Biochemist: The target is a DUF4224 domain-containing protein from Gammaproteobacteria.

Target sequence: MPIEFLTHDEICQLTGAKTRAGQIENLRRNGVRHTIKRNGWPAVTVDAITGEHSKEVPPLPWRPNKAN

Starting antibody Fv: VH: QVQLPESGPRLVKPSETLSLTCSVSGESGTGSISKWTWIRQHPGKGLEWIGNILGEEHRNYSPSLKTRLTISIDTSKNQFYLRLNSATAADTAVYYCARIIYELGSNGTNRIVGVVWGQGTTVTVSS VL: DIVMTQSPLSLPVTPGEPASISCRSSQSLLHSNGNTYLDWYLQKPGQSPQLLIYLVSNRASGVPDRFSGSGSGTYFTLKISRVEAEDVGVYYCMQRVQVPSTFGQGTKVEIK

Backbone model:
Amino acid sequence: MPIEFLTHDEICQLTGAKTRAGQIENLRRNGVRHTIKRNGWPAVTVDAITGEHSKEVPPLPWRPNKAN
Amino acid sequence: QVQLPESGPRLVKPSETLSLTCSVSGESGTGSISKWTWIRQHPGKGLEWIGNILGEEHRNYSPSLKTRLTISIDTSKNQFYLRLNSATAADTAVYYCARIIYELGSNGTNRIVGVVWGQGTTVTVSS
Amino acid sequence: DIVMTQSPLSLPVTPGEPASISCRSSQSLLHSNGNTYLDWYLQKPGQSPQLLIYLVSNRASGVPDRFSGSGSGTYFTLKISRVEAEDVGVYYCMQRVQVPSTFGQGTKVEIK
């Protein structure tokens, strides 16, 4: 499963804050895993919020040099 | 508690598109994010998950339906949609929508603070 | 797909007595974040499903404390300490650790 990130608007909704500092403080206070982007805004994955549907189904083994 | 009504056609002809709408009544509180889910129940059978959206764009679809399935939300209208193309008799079921509300502040757990269900819509696919 | 298998499929009960429903999954429902993604739902006659228990053992809002959930890995149990007439319906376990989410076959609880 590719990593999905919450949008800015979703983080605003979730934290109740529209400012960079307010969002980061709210995430820290509630123990939500996040990182800080180069522009200073927080990045939050979907997995950090729910964790559901994040277990990958292993791909079948691929054998590129299968004998003819 | 917010009740989620469903609407859409009750009878669908084979090969046509099944379309359903789930309307939001009320609002979630600040500090939450919603997951909107469709499930169905075939006559005399158990529950089957169809797909969901977390927030506005994070979609998961049942692989068995994925090629025919579109789930979407229109936040300006507070409406959540299901579209299932190329309907067959196997799509005959009661369709339910649900809203699952996640909130910050629930240490170490999946932070579900509410689940609201629609009343269900019976769809029959028949010629 | 993760297969969820419930037992029993039919459970006649006498009001005031305990009831127990088991659910087995074909794969572990444990996530590396420490959570186990197993929920229980009740569908009362003629109604939409309702959430009873999430993440194995957490009661949803408004669910009476006579309902409890337990288990880990691949085996889970829902218990009703004293069955009430309003508890009749079909109980489903459900996993949401892997797409697609899947439900057990259901356990029909009815008063005998």
């Amino acid at each position: 499963m590719p990593i999905e990130f919450l949008t800015h608007d979703e983080i605003c909704q979730l934290t109740g804050a529209k400012t960079r500092a307010g969002q980061i403080e709210n995430l820290r206070r509630n123990g939500v895993r996040h990182t800080i982007k180069r522009n200073g805004w927080p990045a939050v994955t979907v997995d950090a919020i729910t964790g559901e549907h994040s277990k990958e189904v292993p791909p079948l083994p691929w054998r590129p040099n299968k004998a003819n | 508690q917010v009740q989620l009504p469903e609407s859409g056609p009750r009878l669908v002809k084979p090969s046509e598109t099944l379309s359903l709408t789930c309307s939001v009544s009320g609002e979630s509180g600040t500090g939450s994010i919603s997951k909107w889910t469709w499930i169905r129940q075939h006559p005399g059978k158990g529950l089957e998950w169809i797909g969901n959206i977390l927030g506005e764009e994070h979609r998961n679809y049942s692989p068995s339906l994925k090629t025919r399935l579109t789930i979407s939300i229109d936040t300006s209208k507070n409406q959540f949609y299901l579209r299932l193309n190329s309907a067959t008799a196997a799509d005959t079921a009661v369709y339910y929508c649900a809203r699952i509300i996640y909130e910050l502040g629930s240490n170490g757990t999946n932070r579900i603070v509410g689940v609201v269900w629609g009343q269900g819509t019976t769809v029959t696919v028949s010629s | 797909d993760i297969v969820m298998t419930q037992s029993p499929l039919s459970l006649p009960v006498t009001p005031g007595e305990p009831a127990s429903i088991s659910c087995r999954s074909s794969q572990s429902l444990l996530h590396s974040n420490g959570n186990t993604y197993l929920d229980w739902y009740l569908q009362k006659p003629g109604q939409s499903p309702q959430l009873l228990i999430y993440l194995v053992s957490n009661r949803a809002s408004g669910v009476p404390d006579r309902f409890s959930g337990s288990g880990s890995g691949t085996y889970f149990t829902l218990k009703i300490s004293r069955v009430e007439a309003e508890d009749v319906g079909v109980y489903y376990c459900m996993q949401r650790v892997q797409v697609p989410s899947t439900f057990g076959q259901g356990t029909k609880v009815e008063i005998k």

Structural biologist: Every structure and every change in binding here comes from computation, not measurement.

Biochemist: Numbering each chain sequentially, what does the first trial, VL Ser101His in CDR-L3, do?

Structural biologist: It is expected to be a weaker binder, so the starting design remains the running best. The serine hydrogen-bonds to target His53. With histidine, no reliable pose emerges, so I can only infer that the ring is too bulky here.

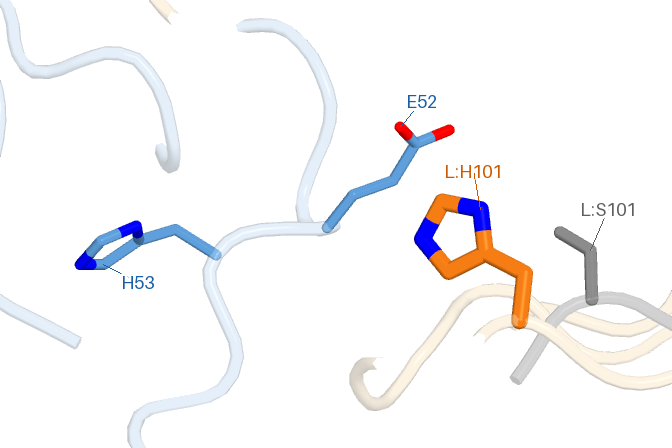
VL Ser101His near target Glu52 and His53, with the old side chain gray, the new one orange and target residues blue. Each close-up shows one of several predicted models, with close polar atoms joined by dashes; the text follows the consensus of the predictions, so the two can differ.

Biochemist: What about VL Gln98Leu, in the same loop?

Structural biologist: We expect a stronger binder, and it becomes the running best. Glutamine only grazes target His53 and Lys55, whereas leucine rests against that lysine, whose long hydrocarbon stem may suit a nonpolar neighbor. VH Asn60 also gains a hydrogen bond to target His53.

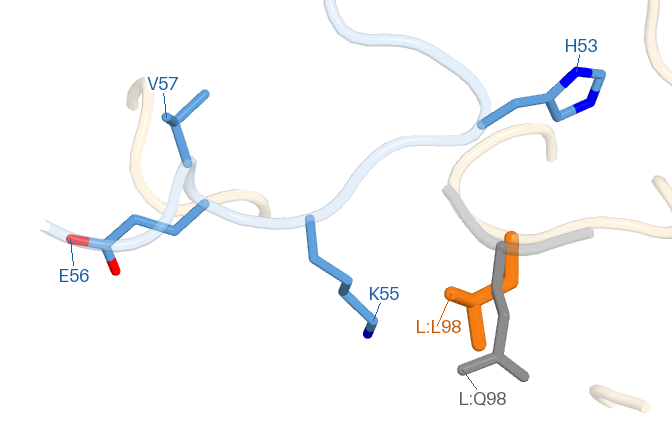
VL Gln98Leu beside target His53, Lys55, Glu56 and Val57.

Biochemist: And VH Ile33Val, in CDR-H1?

Structural biologist: That variant is expected to be a weaker binder and is dropped. Isoleucine sits against target Glu10 and Leu14, while valine, one carbon smaller, only brushes Leu14 and Ile49, probably leaving space unfilled. The backbone hydrogen bond from VH Gly108 to target Asn30 also goes, as does VL Tyr37's packing against target Thr50.

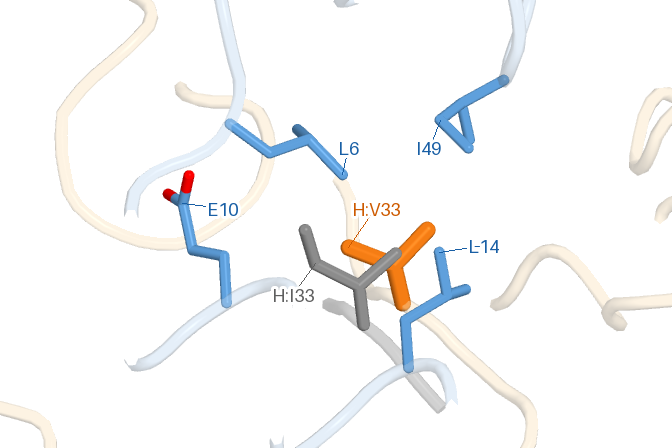
VH Ile33Val among target Leu6, Glu10, Leu14 and Ile49.

Biochemist: How does VH Gly29Tyr, also in CDR-H1, fare?

Structural biologist: Binding is expected to be about the same, so the glycine stays. It has only a glancing contact with target Gln13. Tyrosine hydrogen-bonds to that residue, but through its backbone, so the ring seems to add little. Meanwhile, VH Asn110 stops packing against target Thr50.

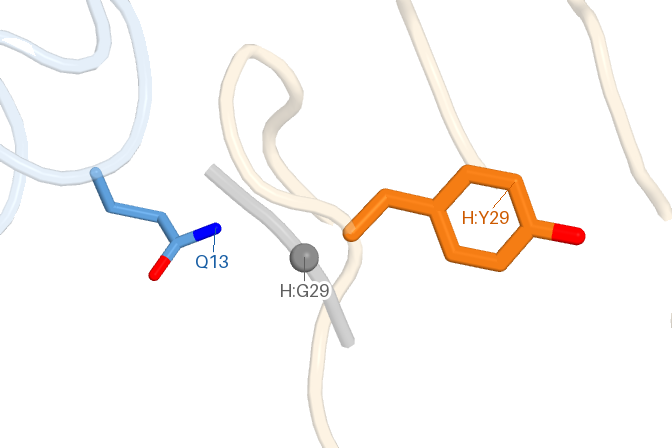
VH Gly29Tyr next to target Gln13.

Biochemist: What happens with VH Lys35Leu, further along that loop?

Structural biologist: The result is expected to be a much weaker binder, and we keep the lysine. It lies against target Glu52 and forms a salt bridge with it. The leucine variant cannot be placed with confidence, but leaving that carboxylate without one of its positive partners is a plausible cause.

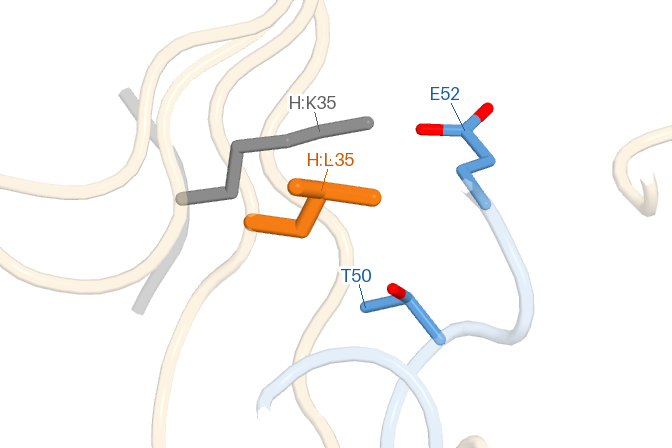
VH Lys35Leu near target Thr50 and Glu52.

Biochemist: And VL Tyr37Thr, in CDR-L1?

Structural biologist: A weaker binder is expected, so the running best holds. Tyrosine covers target Thr50, Gly51 and Glu52 and hydrogen-bonds to the Thr50 backbone. Threonine seems too short for this, scarcely reaching Gly51. VL Arg96 picks up a bond to that backbone, but VH Trp49 and VL Ser101 both lose contact with target His53.

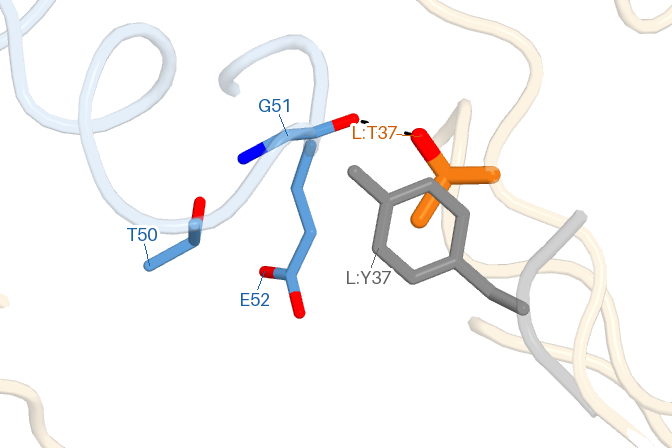
VL Tyr37Thr alongside target Thr50, Gly51 and Glu52.

Biochemist: What does VH Gly31Ser do in CDR-H1?

Structural biologist: The prediction is essentially unchanged, and the substitution is not kept. Glycine's backbone hydrogen-bonds to that of target Gln13, while serine bonds to the backbones of target Leu14 and Thr15. That may be offset elsewhere, since VH Leu54 leaves target Val46 and VH Asn110 loses a bond to the target Thr50 backbone.

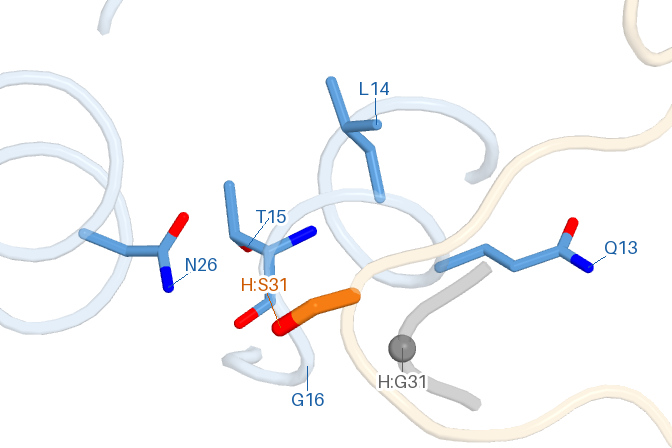
VH Gly31Ser near target Gln13, Leu14, Thr15, Gly16 and Asn26, with the old binder overlaid on the new pose.

Biochemist: How about VL Arg96Tyr, in CDR-L3?

Structural biologist: This one is expected to be a weaker binder, so arginine stays. It packs against target Glu52, forms a salt bridge with it and pairs backbones with target His53. Tyrosine yields no trustworthy pose. As with VH Lys35, the lost positive charge is a likely explanation.

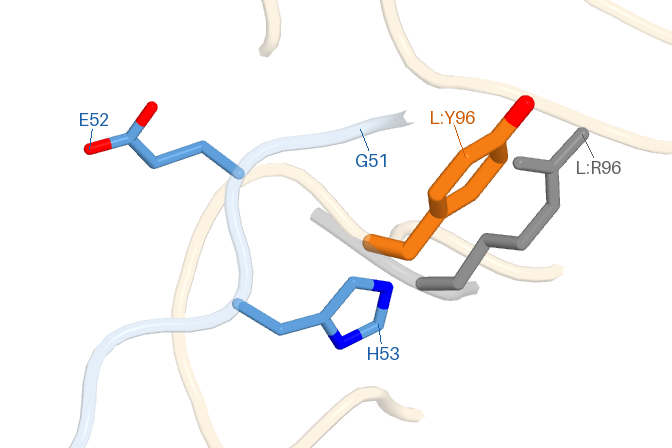
VL Arg96Tyr by target Gly51, Glu52 and His53.

Biochemist: The next trial combines VH Ile33Leu in CDR-H1 with VH Tyr102Phe and Asn107Gly in CDR-H3. What comes of it?

Structural biologist: Together they are expected to make a stronger binder, and all three enter the running best. Leu33 keeps isoleucine's contact with target Glu10 and trades Leu14 for Gln13. Phe102, lacking the hydroxyl, gives up a hydrogen bond to target Glu52 and moves from target Thr50 to the nonpolar Ile49. Gly107 pairs backbones with target Asn30, where asparagine had no lasting contact, perhaps because glycine lets the loop bend more freely. No single substitution can take the credit.

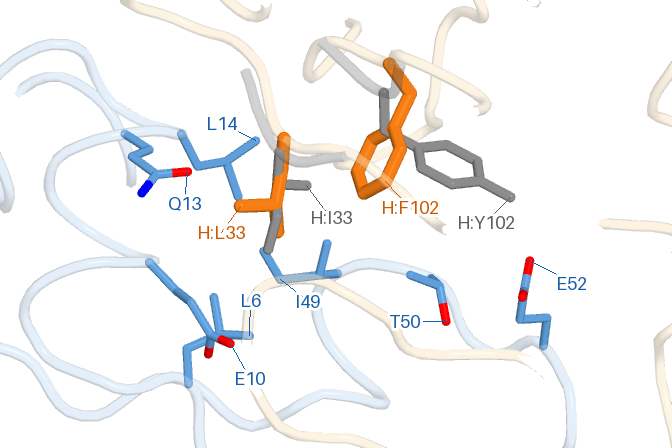
VH Ile33Leu and Tyr102Phe with target Leu6, Glu10, Gln13, Leu14, Ile49, Thr50 and Glu52.

Biochemist: And VL Ala60Phe, in CDR-L2?

Structural biologist: It is expected to be a stronger binder and takes over as the running best. Neither residue makes steady contact with the target, so direct contacts don't explain this. Elsewhere, VH Glu56 gains a hydrogen bond to target Thr7, and VH Thr109 gains two to the target Ile49 backbone. VH Phe102 and Leu104 leave that isoleucine, and VH Leu33 leaves target Gln13. The effect may be an indirect shift of the loops.

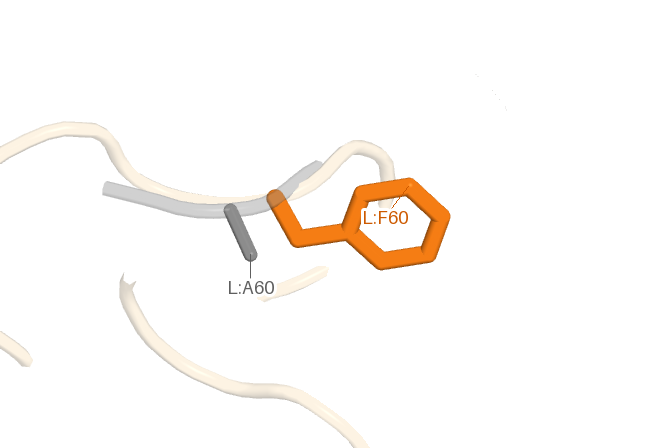
VL Ala60Phe, with no target residue near enough to be drawn.

Biochemist: What about VH Glu56Thr and Asn60Arg in CDR-H2, together with VL Leu98Gln?

Structural biologist: That combination is expected to be a far weaker binder, and none of it is kept. Glu56, although close to the like-charged target Asp9 and Glu10, hydrogen-bonds to target Thr7 and Glu10. Threonine only skims Glu10. Arg60 exchanges asparagine's bond to target His53 for salt bridges with target Glu4 and Asp47. VL position 98 touches the target only lightly either way, though glutamine undoes an earlier favorable substitution. The pose shifts, with VH Trp49 leaving target His53 and VH His58 losing its bond to the target Phe5 backbone. The blame can't be divided, but new salt bridges clearly don't guarantee a better prediction.

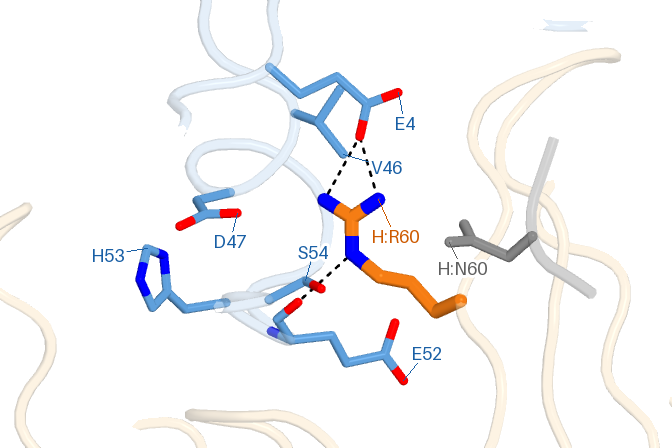
VH Asn60Arg among target Glu4, Val46, Asp47, Glu52, His53 and Ser54.

Biochemist: What does VH Gly105Arg do in CDR-H3?

Structural biologist: We expect a much weaker binder, leaving the running best as it is. Both residues just graze target Asn30, so arginine adds no useful contact. The hydrogen bonds from VH Thr109 to target Ile49 and from VH Glu56 to target Thr7 disappear. The loop may need glycine's flexibility to hold its shape.

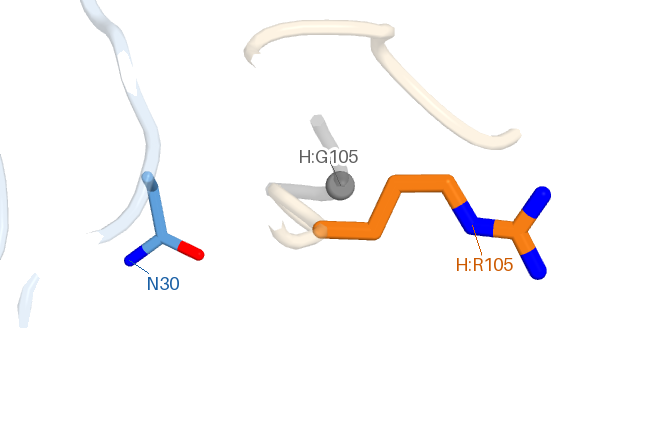
VH Gly105Arg near target Asn30.

Biochemist: And VH Gly108Gln, in the same loop?

Structural biologist: It too is expected to be a far weaker binder and is set aside. Glycine lightly touches target Asn30 and Ile49, and glutamine does little more at target Arg33, Ala48 and Ile49. The same VH Thr109 and Glu56 bonds vanish, although VH Asn110 gains one to the target Ile49 backbone. A side chain here probably changes how the loop lies.

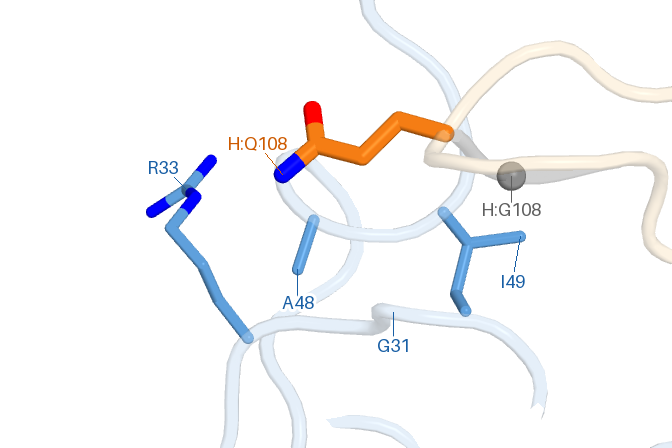
VH Gly108Gln near target Gly31, Arg33, Ala48 and Ile49.

Biochemist: How does VH Gly105Arg fare alongside VH Thr109Tyr and VL Val99Ser?

Structural biologist: A much weaker binder is expected, so all three are discarded. Arg105 again only brushes target Asn30. Thr109 packs against target Ile49 and bonds to its backbone, whereas tyrosine has no stable contact. VL Ser99 rests on target His53 as valine does, and VH Glu56 loses its bond to target Thr7. Gly105Arg alone gives a large predicted drop, so the other two can't be judged separately.

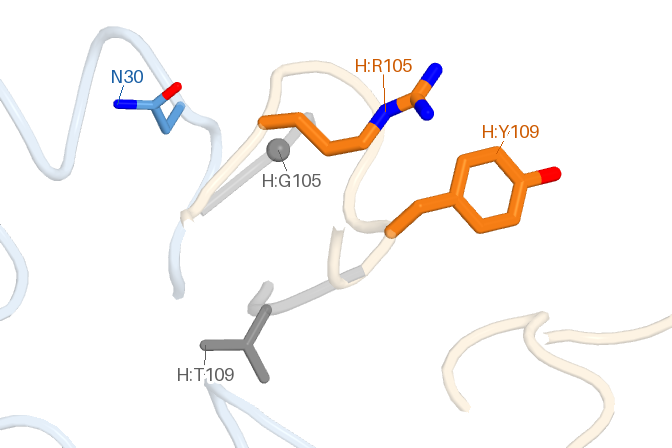
VH Thr109Tyr and Gly105Arg with target Asn30, the old binder overlaid on the new pose.

Biochemist: And VH Gly55Asn, in CDR-H2?

Structural biologist: The variant is expected to be a far weaker binder, so glycine stays. It makes only slight contact with target Glu10, and asparagine gives no dependable pose. Contacts don't account for the drop, though a side chain might crowd the target or distort the loop.

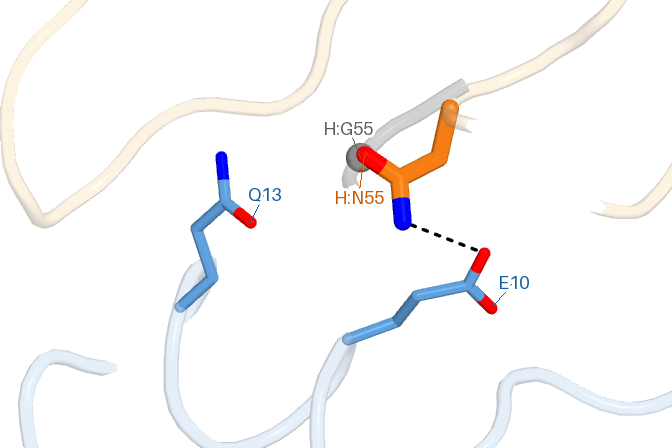
VH Gly55Asn near target Glu10 and Gln13.

Biochemist: Which design comes out best overall?

Structural biologist: The one carrying VH Ile33Leu, Tyr102Phe and Asn107Gly with VL Ala60Phe and Gln98Leu. It is expected to be a much stronger binder than the starting design, with moderate confidence in the modelled interface.

Its sequence: VH: QVQLPESGPRLVKPSETLSLTCSVSGESGTGSLSKWTWIRQHPGKGLEWIGNILGEEHRNYSPSLKTRLTISIDTSKNQFYLRLNSATAADTAVYYCARIIFELGSGGTNRIVGVVWGQGTTVTVSS VL: DIVMTQSPLSLPVTPGEPASISCRSSQSLLHSNGNTYLDWYLQKPGQSPQLLIYLVSNRFSGVPDRFSGSGSGTYFTLKISRVEAEDVGVYYCMQRVLVPSTFGQGTKVEIK

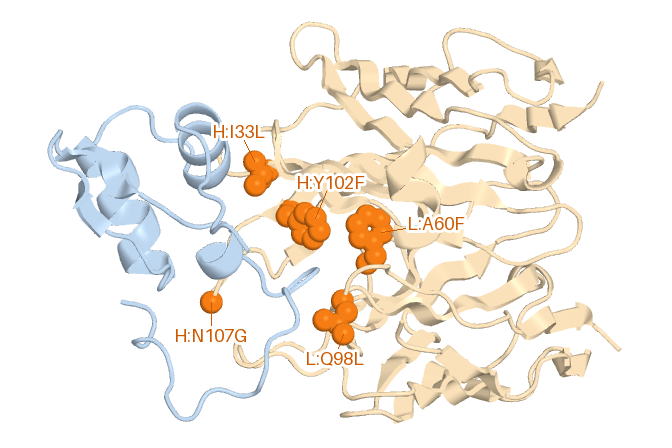
The whole final complex, with the target pale blue, the binder pale orange and side chains that differ from the start as orange spheres.

Biochemist: So what does this target want from a binder?

Structural biologist: The predictions favor a close hold on the target loop around Glu52 and His53. Target Glu52 pairs with two positive side chains, VH Lys35 and VL Arg96, while the large aromatic VL Tyr37 lies over it and target Gly51. Target His53 takes packing from VH Trp49 and VL Val99, and hydrogen bonds from the compact, polar VH Asn60 and VL Ser101.

Around target Glu10, they favor a nonpolar residue larger than valine at VH 33, with VH Glu56 and His58 supplying hydrogen bonds. In CDR-H3, VH Leu104 packs against target Leu14, Asn30 and Val32, while VH Gly107 and Thr109 bond to the backbone of target Asn30 and Ile49, respectively. Leucine is favored at VL 98 and phenylalanine at VL 60, though the latter apparently acts indirectly.

The predictions argue against removing either positive charge at target Glu52, shrinking VL Tyr37 or enlarging VL Ser101. They also favor keeping the glycines at VH 55, 105 and 108, which hardly touch the target, yet where every replacement tried is expected to give a far weaker binder.